The target is a SelT/selW/selH selenoprotein from Bradyrhizobium: MADATIMYCRPCGYEKRAKDAAAALRQHLTLEPSLVPGKGGIFQVKVGDRIVASRSKGHFPGTDEIVAAVTSAWR

The starting binder is an antibody Fv: VH: QVQLVQSGAEVKKPGASVKVSCKASGYTSTLYLIHWVRQAPGQGLEWMGWIFPLSGATNYAQKVQGRVTMTADTSTSTAYMDLRSLRSDDTAVYYCARYDLLSRQLVWGQGTTVTVSS VL: DIVMTQTPLSLSVTPGQPASISCKSSQSLLFSDGNIFLYWYLQKPGQPPQLLIYELSNRASGVPDRFSGSGSGTDFTLKISRVEAEDVGIYYCMQLRNRIWTFGQGTKVEIK

Numbering is sequential along each chain. Binder residues are marked VH or VL, and residues without a chain label belong to the target. All structures and effects described here are computed, from models assessed at the interface, and none is measured.

The site has two parts. One runs from Arg26 to Glu32, where a helix gives way to a loop, and meets VL CDR1, VL CDR3 and VH CDR3. The other is a helical face carrying Asp64, Val67, Ala68, Thr71 and Ser72, followed by Trp74 and Arg75, and mainly meets VH CDR1 and CDR2. Each candidate is built from, and compared with, the best design so far, called the reference.

Candidate 1 changes VL serine 32 to glutamine and VL asparagine 98 to valine, and ranks far lower. In the reference, VL Ser32 hydrogen-bonds to Arg26 and Glu32, while VL Asn98 pairs its backbone with that of Thr30. The variant cannot be placed reliably, so its contacts are unknown.

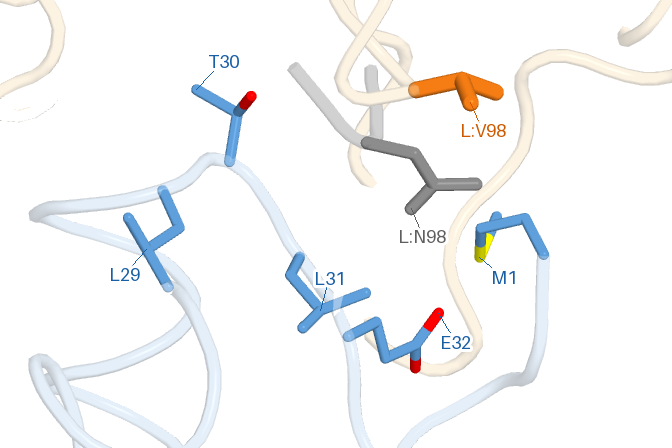
VL asparagine 98 to valine near Thr30 and Leu31, with the old side chain gray, the new one orange and target residues blue. Dashes in these pictures mark polar contacts in a single prediction; the description keeps to bonds found in a majority of the models.

Candidate 2, VL phenylalanine 31 to isoleucine with VL phenylalanine 37 to leucine, is predicted to be very damaging. Both rings lie against Thr30, and VL Phe31 also reaches Arg26, Leu31 and Glu32. Removing both may leave this loop poorly supported, though no dependable model shows it.

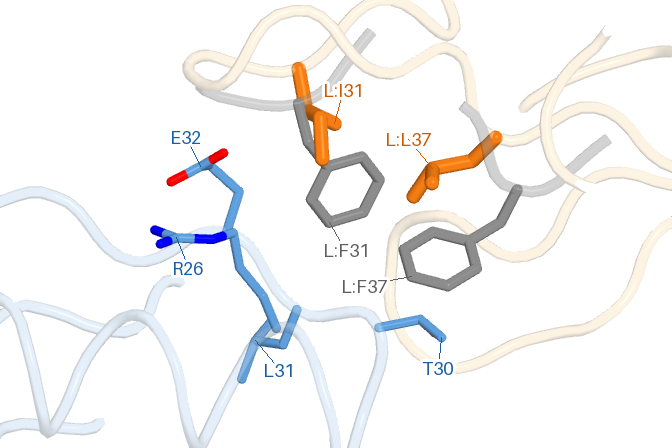
VL phenylalanine 31 to isoleucine and phenylalanine 37 to leucine, overlaid on the reference pose beside Arg26 and Thr30.

With VL serine 32 to tyrosine and VL arginine 97 to leucine, candidate 3 is strongly disfavored by the calculation. Its binding geometry is uncertain. VL Arg97 only grazes the target, so replacing the small, hydrogen-bonding serine with a bulky ring seems the likelier cause.

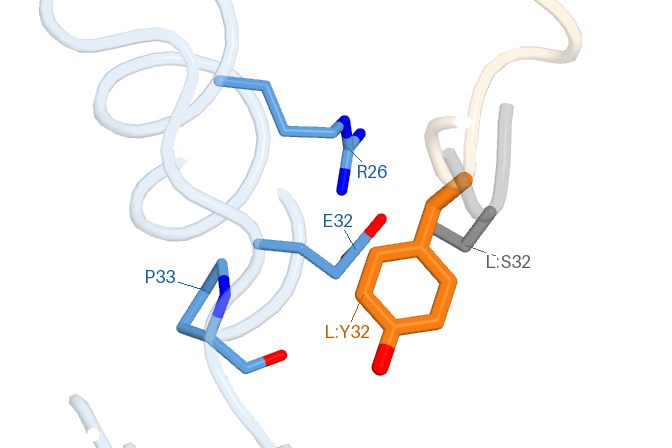
VL serine 32 to tyrosine, overlaid on the reference pose near Arg26 and Glu32.

Candidate 4 takes VL aspartate 33 to proline and VL asparagine 98 to glutamate, and the modelled interaction gets much weaker. The aspartate's salt bridge to Arg26 disappears, as does the asparagine's backbone bond to Thr30, and the binder shifts. VL Glu98 lies near Asp3, where the like charges probably repel.

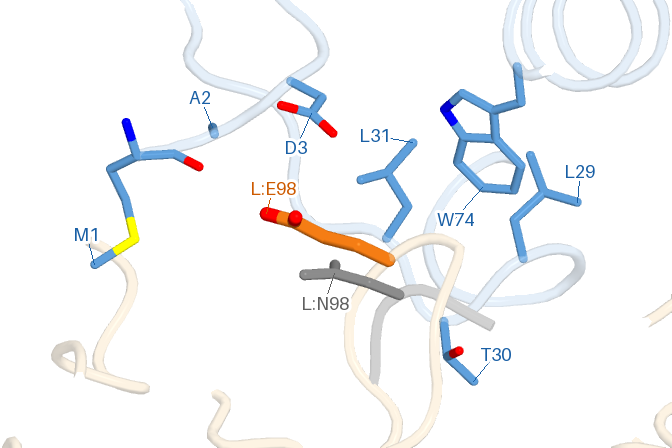
VL asparagine 98 to glutamate, with Asp3, Thr30 and Leu31.

Candidate 5 combines VL phenylalanine 31 to leucine with VL arginine 99 to methionine and ranks higher. The leucine keeps Arg26 and Glu32 but gives up Thr30 and Leu31. The methionine retains the arginine's contacts with Leu29 and Trp74 and adds Leu31, a nonpolar patch that plausibly prefers an uncharged partner. Both substitutions enter the reference.

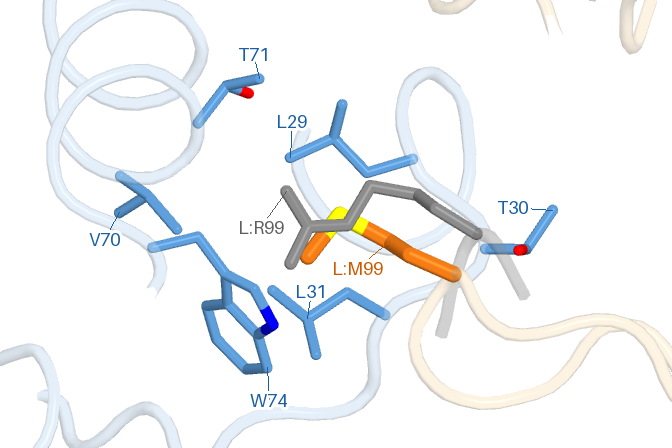
VL arginine 99 to methionine among Leu29, Leu31 and Trp74.

Candidate 6, VH phenylalanine 52 to tyrosine plus VL aspartate 33 to leucine, is computed to be unfavorable. The tyrosine still covers Ala68 and Thr71 and adds Val67, but the leucine cannot form the salt bridge to Arg26. That loss may outweigh the extra packing.

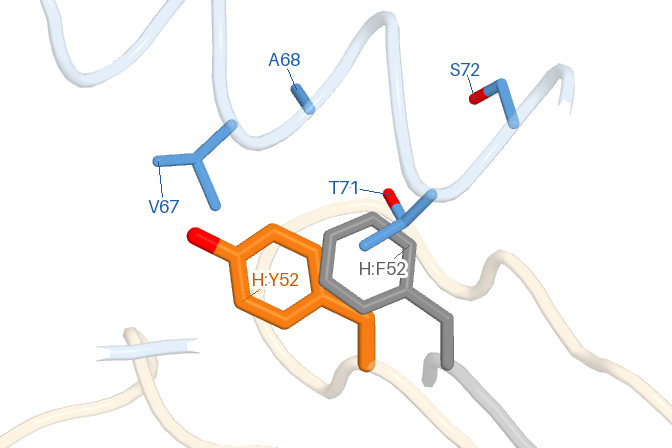
VH phenylalanine 52 to tyrosine beside Val67, Ala68 and Thr71.

Candidate 7 carries VH leucine 54 to lysine, VH tyrosine 99 to arginine and VL glutamine 27 to tyrosine, and is predicted to be advantageous. VH Arg99 keeps the old contact with Thr30 and adds hydrogen bonds to the backbone of Gln27 and His28. Carbonyls exposed at a helix end suit such a donor, which may explain the gain, since the other two new residues make no lasting contact. All three are carried forward.

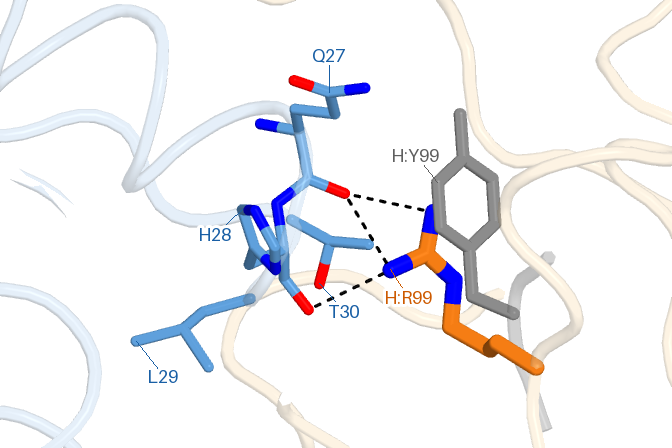
VH tyrosine 99 to arginine near Gln27, His28 and Thr30.

In candidate 8, VH tryptophan 50 to aspartate and VL arginine 97 to serine make the modelled interaction much weaker. No trustworthy complex emerges. VH Trp50 normally rests against Thr71 and Trp74, and a short, charged side chain is probably a poor replacement for its broad ring.

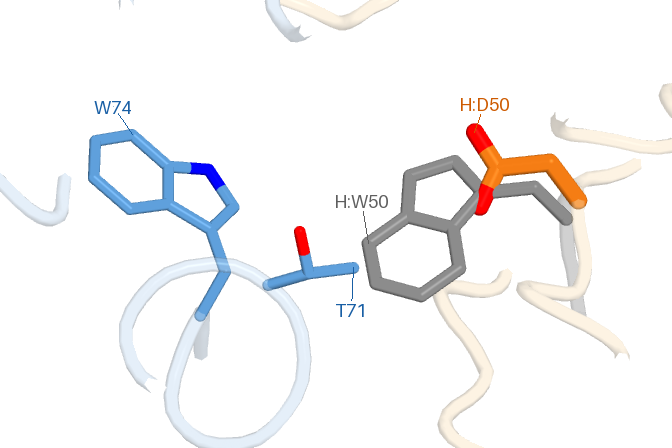
VH tryptophan 50 to aspartate, overlaid on the reference pose beside Thr71 and Trp74.

Candidate 9 changes VH arginine 99 to tyrosine and VL asparagine 98 to proline, and ranks far lower. The restored tyrosine loses the bonds to Gln27 and His28. The proline touches Met1 and Trp74 but drops the bonds to Thr30, perhaps because it restricts the loop and has no backbone NH.

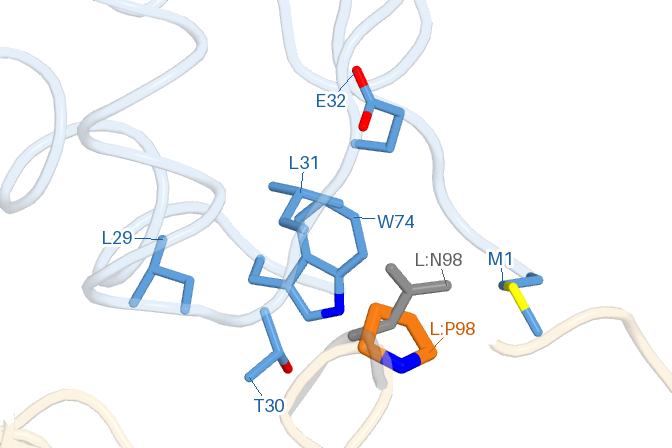
VL asparagine 98 to proline, with Met1, Thr30 and Trp74.

Candidate 10 brings together VH tryptophan 50 to threonine, VH phenylalanine 52 to threonine and VL arginine 97 to alanine, and is computed to be highly unfavorable. The two rings span Ala68, Thr71 and Trp74. Threonines are presumably too small to do so, although the variant's placement is too uncertain to tell.

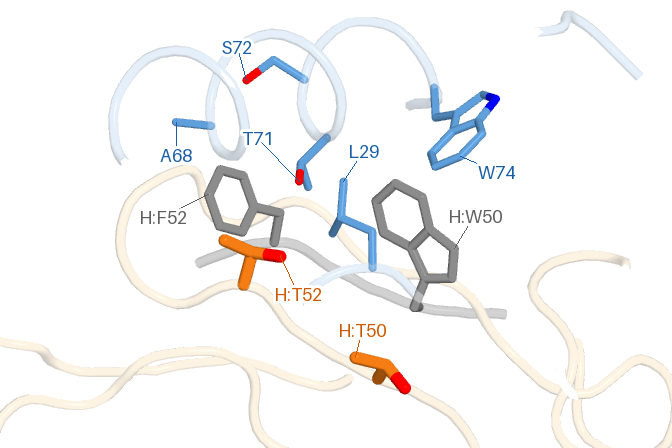
VH tryptophan 50 and phenylalanine 52, each to threonine, near Ala68, Thr71 and Trp74.

Candidate 11, VH leucine 106 to phenylalanine with VL phenylalanine 37 to tyrosine, is favored by the calculation. VL Tyr37 meets Thr30 as before and VH Phe106 has no stable target contact, so their own contacts do not explain the gain. Elsewhere, VH Phe52 gains Ser72 and VH Leu101 gains Leu29 and a backbone bond to His28, while VH Arg99 loses its bonds to Gln27 and His28. Both substitutions join the reference.

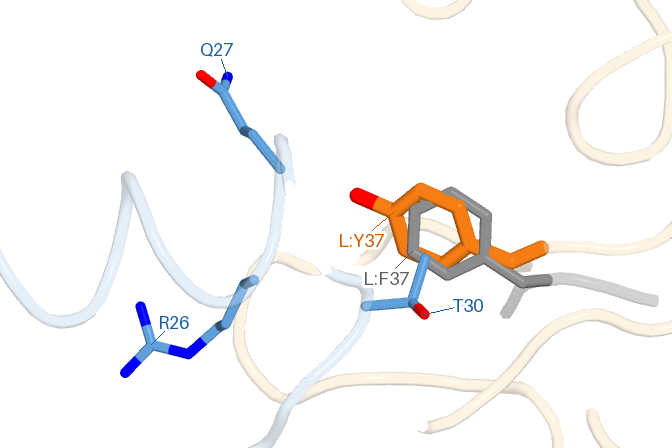
VL phenylalanine 37 to tyrosine beside Arg26, Gln27 and Thr30.

With VH leucine 31 to isoleucine and VH serine 55 to glutamine, candidate 12 ranks lower. The leucine sits against Asp64 and Ala68, whereas the isoleucine only brushes the helix. The glutamine still touches Ser72 but lacks the serine's hydrogen bond. Either loss could be responsible.

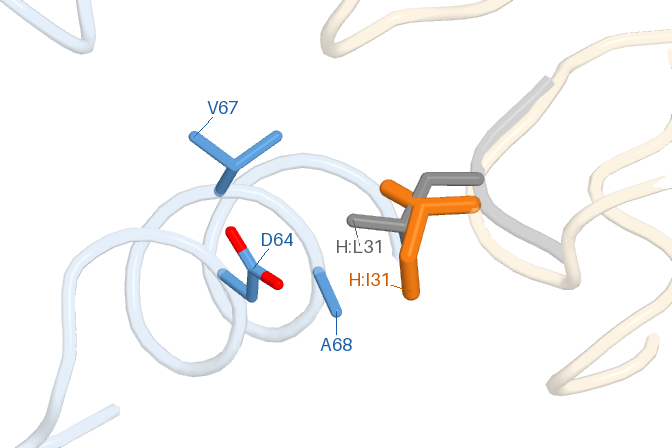
VH leucine 31 to isoleucine near Asp64, Val67 and Ala68.

Candidate 13 introduces VH phenylalanine 52 to leucine, VH alanine 57 to glutamine and VH arginine 104 to asparagine, and is predicted to be severely damaging. Of the ring's partners, Ala68, Thr71 and Ser72, the leucine keeps only Thr71. The glutamine stays on Ser72, while the asparagine loses the arginine's contact with Gln27. Thinner packing on both helices is a plausible cause.

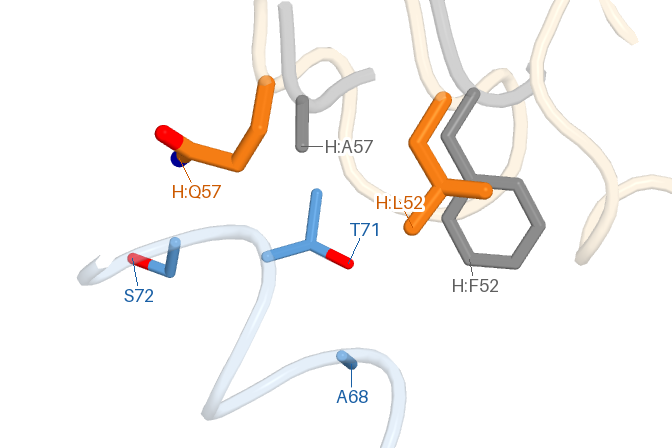
VH phenylalanine 52 to leucine and alanine 57 to glutamine near Thr71 and Ser72, with the reference overlaid on the new pose.

Candidate 14 pairs VH serine 55 to glutamate with VH alanine 57 to leucine and is strongly disfavored by the calculation. The leucine maintains contact with Ser72, but the glutamate loses the hydrogen bond to it, and VH Trp50 parts from Trp74. Larger side chains may keep this loop from seating closely.

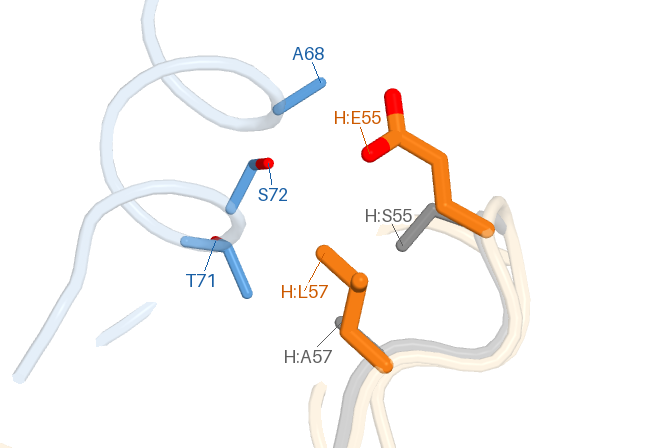
VH serine 55 to glutamate and alanine 57 to leucine near Ser72, with the reference overlaid on the new pose.

For candidate 15, VH leucine 102 to tyrosine and VL tyrosine 37 to phenylalanine, the modelled interaction gets weaker. VH Leu102 both touches His28 and bonds to it through the backbone, and its replacement does neither. VL Phe37 keeps Thr30 and adds Arg26, but the binder shifts and loses contacts with Ala68, Ser72 and Trp74. The two effects cannot be separated.

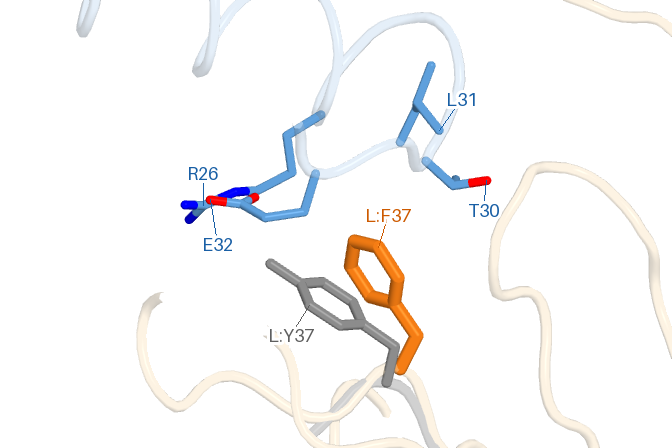
VL tyrosine 37 to phenylalanine near Arg26 and Thr30, with the reference overlaid on the new pose.

Candidate 16 changes VH leucine 31 to isoleucine and VH leucine 101 to isoleucine, and ranks far lower. VH Ile31 again only skims the helix. VH Ile101 keeps the backbone bond to His28 but leans on that residue instead of Leu29 and Val67. Because these side chains are isomers, the result suggests that the position of the branch matters.

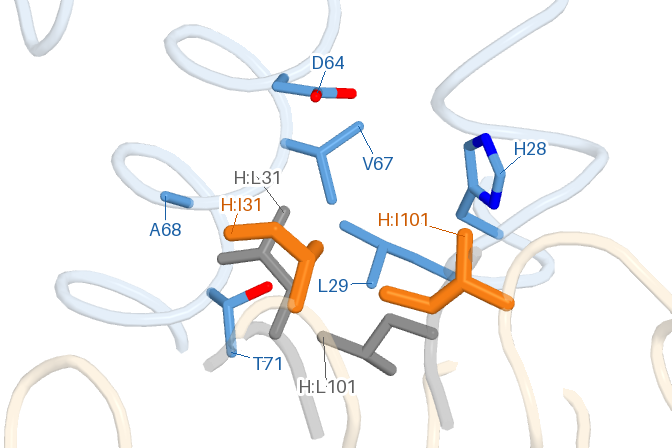
VH leucines 31 and 101, each to isoleucine, with His28, Leu29, Asp64 and Val67.

Candidate 17, VH phenylalanine 52 to tryptophan with VH asparagine 59 to tryptophan, is computed to be very unfavorable. VH Trp59 lies against Trp74 and Arg75, which the asparagine hardly reaches. However, VH Trp52 loses Ser72, VH Leu101 loses Val67 and VL Asn98 loses Trp74. The added bulk may displace existing contacts.

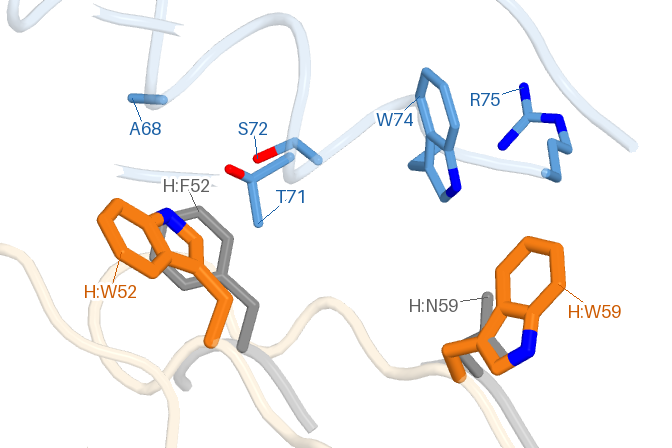
VH phenylalanine 52 and asparagine 59, each to tryptophan, near Thr71, Ser72, Trp74 and Arg75.

The best design overall is candidate 11, which ranks far higher than the start and has a confidently predicted interface. It carries VH Lys54, VH Arg99, VH Phe106, VL Tyr27, VL Leu31, VL Tyr37 and VL Met99.

Its sequence is: VH: QVQLVQSGAEVKKPGASVKVSCKASGYTSTLYLIHWVRQAPGQGLEWMGWIFPKSGATNYAQKVQGRVTMTADTSTSTAYMDLRSLRSDDTAVYYCARRDLLSRQFVWGQGTTVTVSS VL: DIVMTQTPLSLSVTPGQPASISCKSSYSLLLSDGNIYLYWYLQKPGQPPQLLIYELSNRASGVPDRFSGSGSGTDFTLKISRVEAEDVGIYYCMQLRNMIWTFGQGTKVEIK

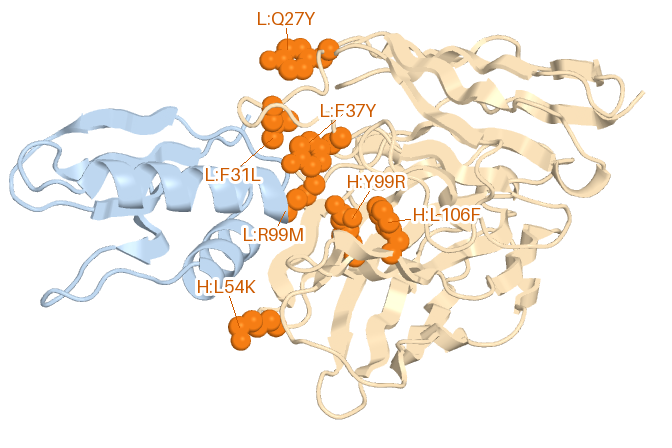
The final complex, with the target pale blue, the binder pale orange and side chains that differ from the start as orange spheres.

Along the stretch from Asp64 to Trp74, the predictions favor aromatic cover from VH Trp50 and VH Phe52, leucine at VH 31, and the small VH Ser55 and VH Ala57 beside Ser72, with the serine supplying a hydrogen bond. Around His28, Leu29 and Leu31 they favor nonpolar side chains of suitable shape: VH Leu101, VH Leu102 and VL Met99. At Arg26, Thr30 and Glu32 they favor hydrogen bonds from VL Ser32 and the backbones of VL Leu96 and VL Asn98, with VL Leu31 and VL Tyr37 packing alongside. VL Asp33 stays next to Arg26, although the final model lacks their salt bridge.

The calculation disfavors designs that shrink the VH CDR2 rings or add bulk around them, exchange the contacting VH leucines for isoleucine, or replace VL Ser32, VL Asp33 or VL Asn98. Since every candidate combines substitutions, each of these single-position preferences remains an inference.